Client: The target is an ester cyclase from Halobacteria: MAQATPSKHKQVIERYLEAFNEQDVDALPELVTEDVLVQGLIGADGDVNGIEEYGEWWTETLSGIPDAHIELEDYFESGEKVAARWTFTGTQENDLFDIPATNRSFEITGLAIFRMEDEKIAEKRYQQDDLGMLQQLGIVEEH

The starting nanobody, numbered sequentially along its chain, is: DVQLQASGGGSVQAGGSLRLSCVASQNIYSLYTVGWYRQVPGSQRERVALIISGILVYAGSVEGRFTISRDNAKNSIYLQMNNLKPEDSAVYYCRAYKPEAYWGQGTQVTVSS

Co-folded model of the target and the binder:
Amino acid sequence: MAQATPSKHKQVIERYLEAFNEQDVDALPELVTEDVLVQGLIGADGDVNGIEEYGEWWTETLSGIPDAHIELEDYFESGEKVAARWTFTGTQENDLFDIPATNRSFEITGLAIFRMEDEKIAEKRYQQDDLGMLQQLGIVEEH
Amino acid sequence: DVQLQASGGGSVQAGGSLRLSCVASQNIYSLYTVGWYRQVPGSQRERVALIISGILVYAGSVEGRFTISRDNAKNSIYLQMNNLKPEDSAVYYCRAYKPEAYWGQGTQVTVSS
């Protein structure tokens, strides 16, 4: 088959990334479980638990970086697990996580493992170049 | 509603050390950032040190001399200040952010030459 319908997991992941890129926080209930667990997010010093907390993180991030964009680079799935790699770009045009607007742009890479449950994201474990982001924003000196 | 109680200020000679503490009224695990600010009379509060995603961020004037840390089990944030200079004299405030900001009361640091 030269062209196939994306898997149900992939359709959810693609819609999830699209919702983030479109700043559509209200889409989250369709995309993540109520008790979603997210680990490794910039701005959070621990686990983000539940859709309310995760929605607050989206709101804060998208307010600080109105042009935030995630480009999917690689996608793999096996059973209930998804691995995705991306490039994250944006410009910090407003205050973000209590850091005053820098008006600087960044481009970093990230990777997450998702656990899917009933065609929603139940868990996201995240590694991203957060130090690189802060360096590109001029908040931390480069080495 | 997080309440912050700062302490540990005082008077020291240049080159001395002080350790500031800030105790939160409830757990601080889910706070986005925690940090220390300072204010000299007639100026705006300025950021001295911040923890974001486990990354320690310092004002250039204090880097290498000050160390911010947190102890989540004690709901506490610390600022170790070494090699103090007269220009470090200020009222120091701890701050926590989750999208709302919470301030501690100030603690005076005075460094004499």

Where does it sit?

Consultant: Against target loops carrying G43, D45, F97, D98, I99 and I139, and helices carrying E53, W57, E60, D130, L131 and L134. All structures and effects on binding here come from computation, not experiment. Each mutant is compared with the incumbent, the best design so far.

Client: What about I52V in CDR2? The isoleucine rests against target F97.

Consultant: Predicted binding is weaker. Valine meets target I99 instead, probably being too short to keep the F97 contact.

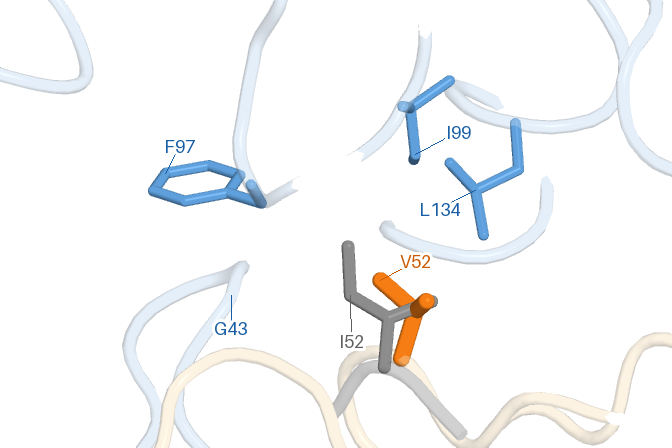
I52V near target F97 and I99, with the old side chain gray, the new one orange and target residues blue. The close-ups each come from a single predicted structure, whose polar contacts are dashed; the discussion ignores those that don't recur across predictions.

Client: I55, also in CDR2, nestles among target D130, L131 and L134. What does I55W do?

Consultant: It makes predicted binding much weaker. No reliable placement emerges for the nanobody, perhaps because tryptophan is too bulky here.

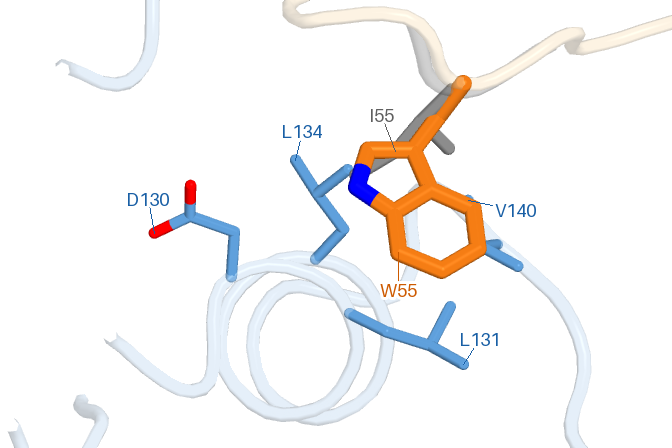
I55W with target D130, L131, L134 and V140.

Client: In CDR1, Y32 contacts target G43, E60 and F97 and hydrogen-bonds to the W57 backbone. And Y32A?

Consultant: Weaker binding is predicted. Alanine only grazes target D45, and binder T33 loses target F97. The ring and hydroxyl likely help seat this loop.

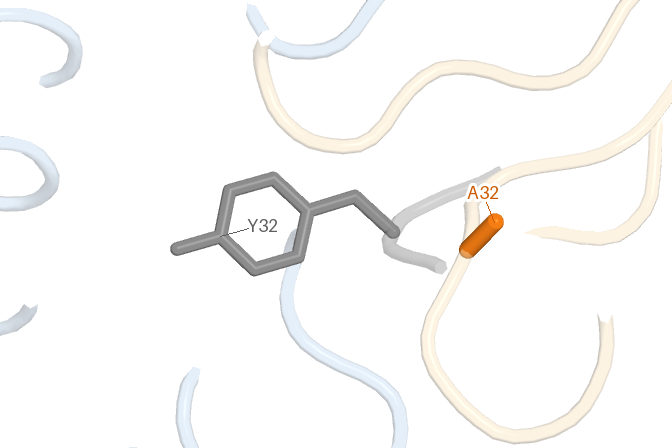
Y32A, with the old binder overlaid on the new pose and no target residue close enough to draw.

Client: How about S53G in CDR2? The serine touches target I42 and hydrogen-bonds to the G43 backbone.

Consultant: Predicted binding is essentially unchanged, so the serine stays. Glycine skims target G43, A44 and D45, and binder Y32 loses packing. New contacts from binder S30 and L31 may compensate.

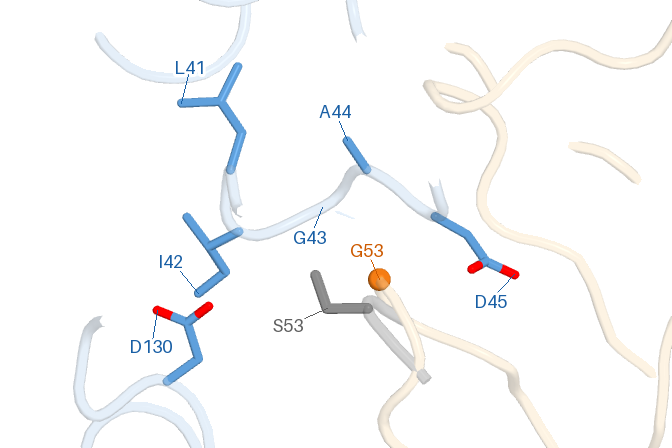
S53G beside the target stretch from L41 to D45.

Client: Y97 in CDR3 lies against target E60, F97 and D98, hydrogen-bonding to E60. What happens with Y97K?

Consultant: The mutant's predicted binding is weaker. Lysine forms a salt bridge with target E60, but that apparently cannot replace the ring's broad packing.

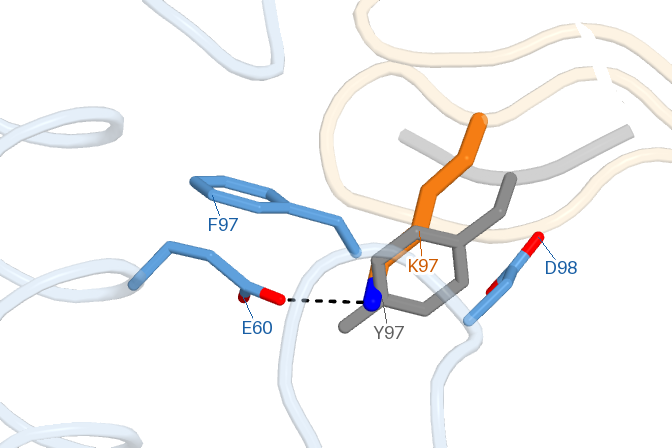
Y97K with target E60, F97 and D98.

Client: And Y32H, replacing the tyrosine that reaches target G43, W57, E60 and F97?

Consultant: Predicted binding comes out weaker. Histidine just brushes target G43, suggesting that a smaller, more polar ring cannot span the same space.

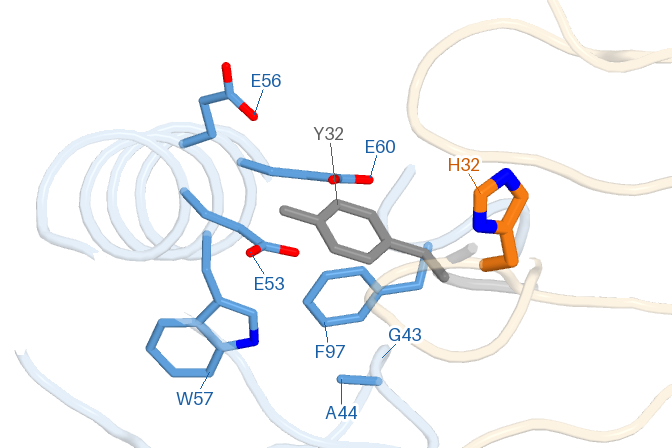
Y32H with target G43, W57, E60 and F97.

Client: V57 in CDR2 touches target I139. What of V57L?

Consultant: There is little difference in predicted binding, and valine is kept. Leucine meets target V140 instead, plausibly an even trade of hydrophobic contacts.

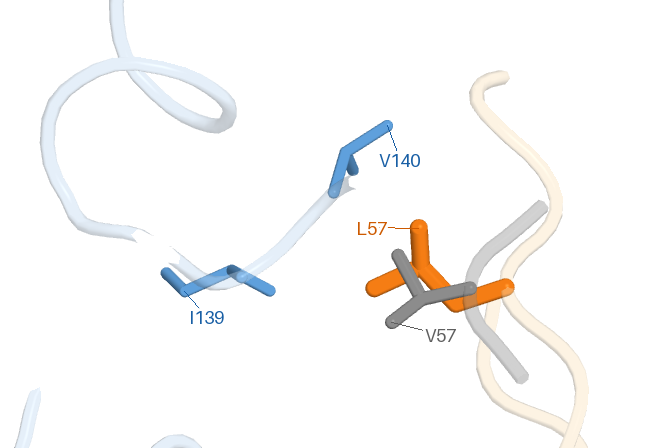
V57L with target I139 and V140.

Client: V34 in CDR1 has no steady contact with the target. What does V34I do?

Consultant: Predicted binding is stronger, and this becomes the incumbent. Isoleucine makes no steady contact either, but binder Y29 gains a backbone hydrogen bond with target G46, while framework R70 loses packing against target D45. That bond also appears in mutants with weaker predicted binding, so the contacts don't settle the cause.

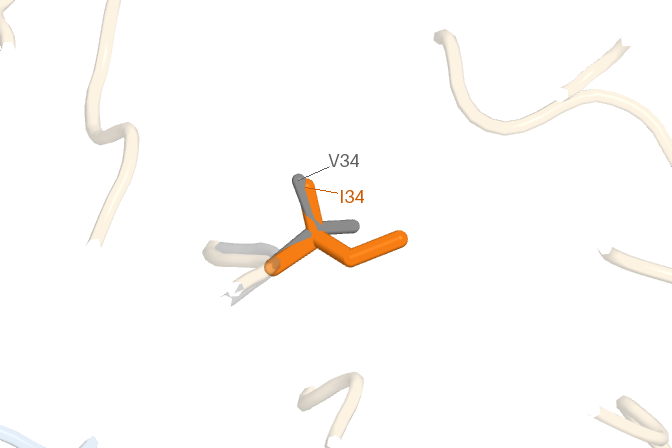
V34I, with no target residue close enough to draw.

Client: So Y29, in CDR1, now pairs its backbone with that of target G46. How does Y29R fare?

Consultant: It gives stronger predicted binding and joins V34I in the incumbent. Arginine keeps that bond and adds a salt bridge to target D45 and a hydrogen bond to its backbone. A long, positive side chain seems well matched to this acidic loop.

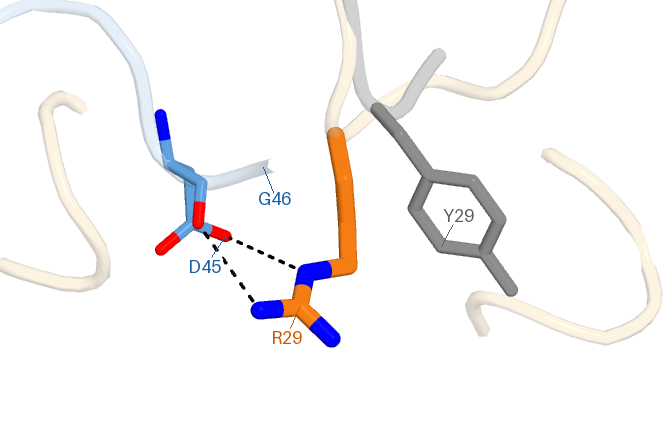
Y29R with target D45 and G46.

Client: What about V57D, at the valine touching target I139?

Consultant: Much weaker binding is predicted. Aspartate lies against target V140, and binder R29 loses its salt bridge. Since leucine is tolerated, placing a charge against hydrophobic residues is the likely problem.

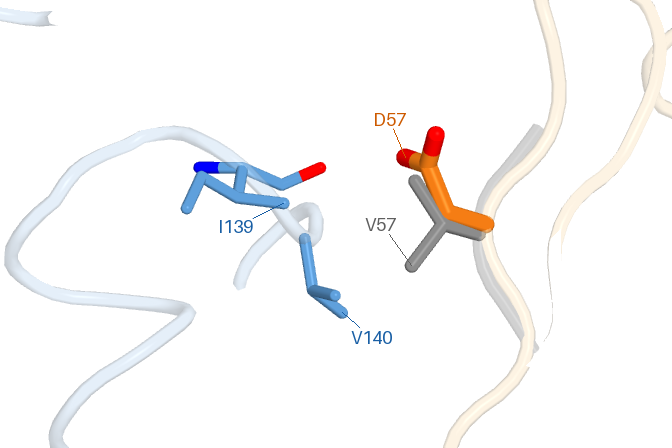
V57D with target I139 and V140.

Client: T33 in CDR1 leans on target F97. What does T33K bring?

Consultant: Predicted binding is far weaker. Lysine touches target F97, hydrogen-bonds to the G43 backbone and forms a salt bridge with E60. However, binder R29 loses its bonds to target D45, and binder Y32 loses target E60. The long side chain may displace its neighbors.

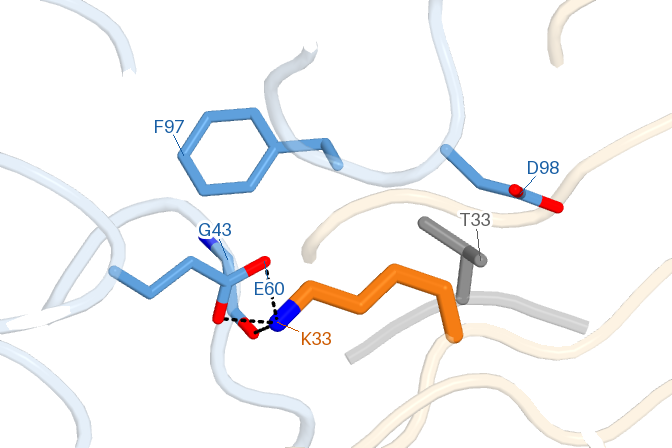
T33K with target G43, E60, F97 and D98.

Client: And T33H, at that same contact with target F97?

Consultant: This too makes predicted binding much weaker. Histidine touches F97 and bonds to its backbone, but binder Y32 loses target G43 and A44, and binder L50 loses target I99. Both replacements exceed threonine in size, which suggests limited room.

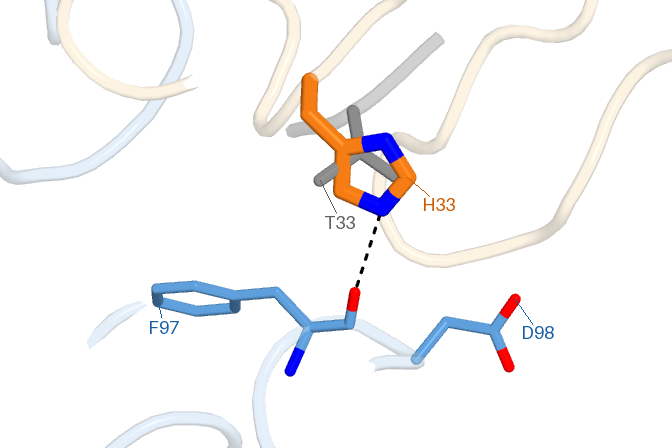
T33H with target F97 and D98.

Client: P99 in CDR3 sits against target E56. What happens with P99G?

Consultant: Stronger binding is predicted, so P99G is carried forward. Glycine has only a glancing contact with target E60, but binder T33 gains a hydrogen bond to the target F97 backbone, and binder K98 regains a salt bridge with target E53. Removing proline's constraint may let the loops settle better.

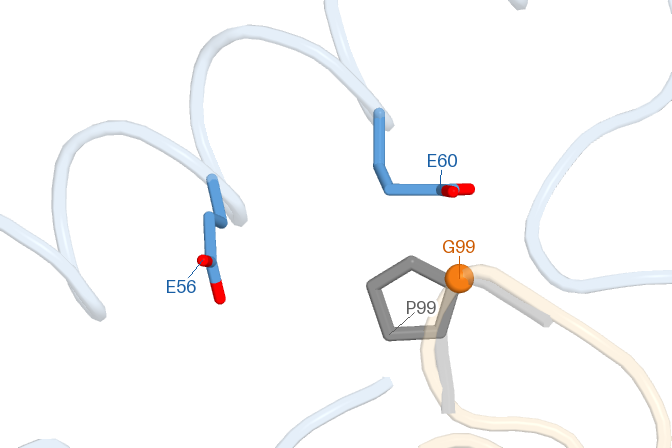
P99G with target E56 and E60.

Client: What does S53G do in this incumbent, where the serine hydrogen-bonds to the target G43 backbone?

Consultant: Here predicted binding is far weaker. Glycine again skims target G43 through D45, while binder T33 loses its bond to target F97 and binder I52 loses target I99. The earlier compensating contacts are not gained this time, so tolerance of glycine seems to depend on the surrounding sequence.

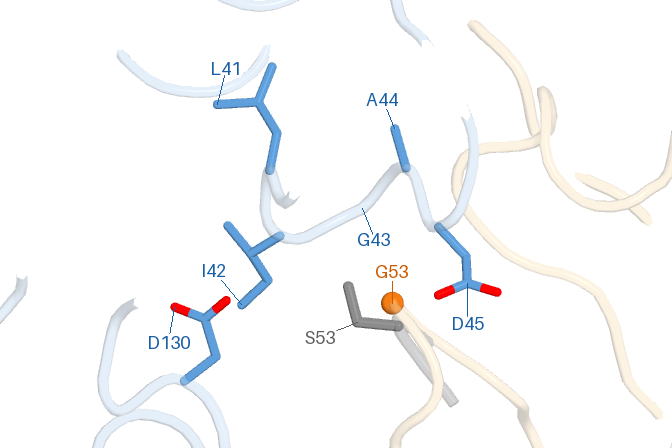
S53G with target I42, G43, A44 and D45.

Client: Y32 now contacts target G43, W57, E60 and F97, still bonding to the W57 backbone. What about Y32F?

Consultant: The result is much weaker predicted binding. Phenylalanine keeps target E60 and F97 but loses G43 and W57. Only the hydroxyl is removed, so its hydrogen bond probably positions the ring, consistent with alanine and histidine also falling short.

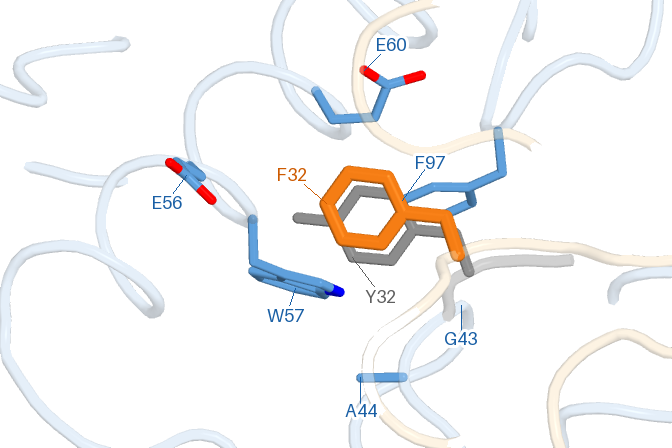
Y32F with target G43, W57, E60 and F97.

Client: R95 in CDR3 forms a salt bridge with target D98. And R95V?

Consultant: Predicted binding is far weaker, and the complex has no dependable modelled arrangement. Short, uncharged valine cannot make that salt bridge, which may be an anchor.

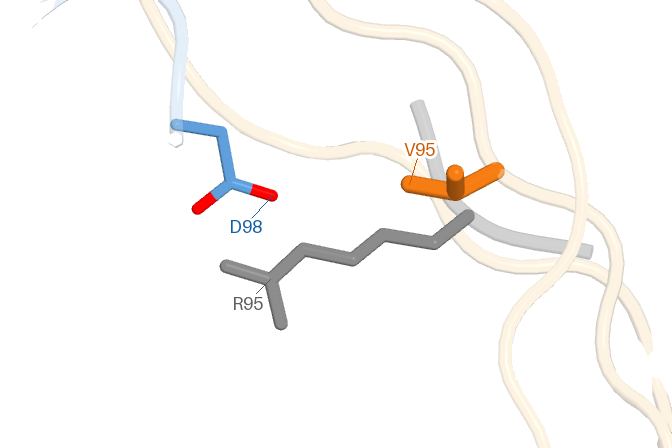
R95V with target D98.

Client: Which design is best overall?

Consultant: The one combining Y29R, V34I and P99G. Its predicted binding is much stronger than the starting design's, and its interface is modelled with confidence.

Its sequence is: DVQLQASGGGSVQAGGSLRLSCVASQNIRSLYTIGWYRQVPGSQRERVALIISGILVYAGSVEGRFTISRDNAKNSIYLQMNNLKPEDSAVYYCRAYKGEAYWGQGTQVTVSS

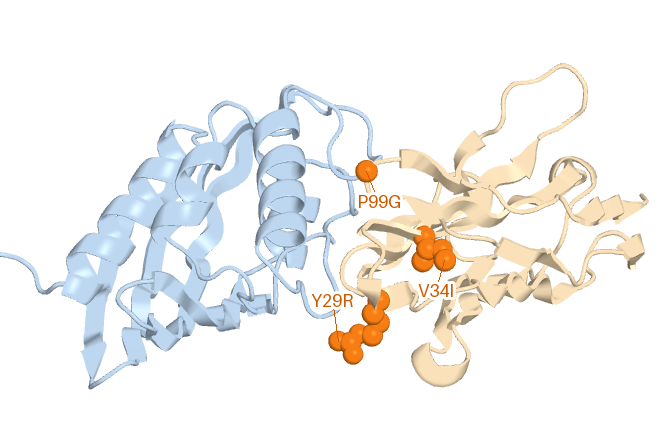
The final complex, with the target pale blue, the binder pale orange and the side chains that differ from the start as orange spheres.

Client: What does this target want from a binder?

Consultant: The predictions favor positive side chains facing its acidic residues: binder R29 and R70 at target D45, binder R95 at target D98, and binder K98 at target E53, though only positions 29 and 95 are probed by mutation. Around target E60 and F97, they favor tyrosines at binder positions 32 and 97, with the hydroxyl at 32 reaching the target W57 backbone, and a compact threonine at 33.

In CDR2, they favor isoleucine at 52 against target F97 and I99, serine at 53 for the target G43 backbone, isoleucine at 55 beside target L131 and L134, and valine or leucine at 57. Isoleucine at binder position 34 and glycine at 99 appear to help indirectly.

They argue against extra bulk at binder positions 33 and 55, shortening 52, a negative charge at 57, and removing the arginine at 95. They also disfavor a new salt bridge that costs existing contacts, as lysine's does at 33 and 97.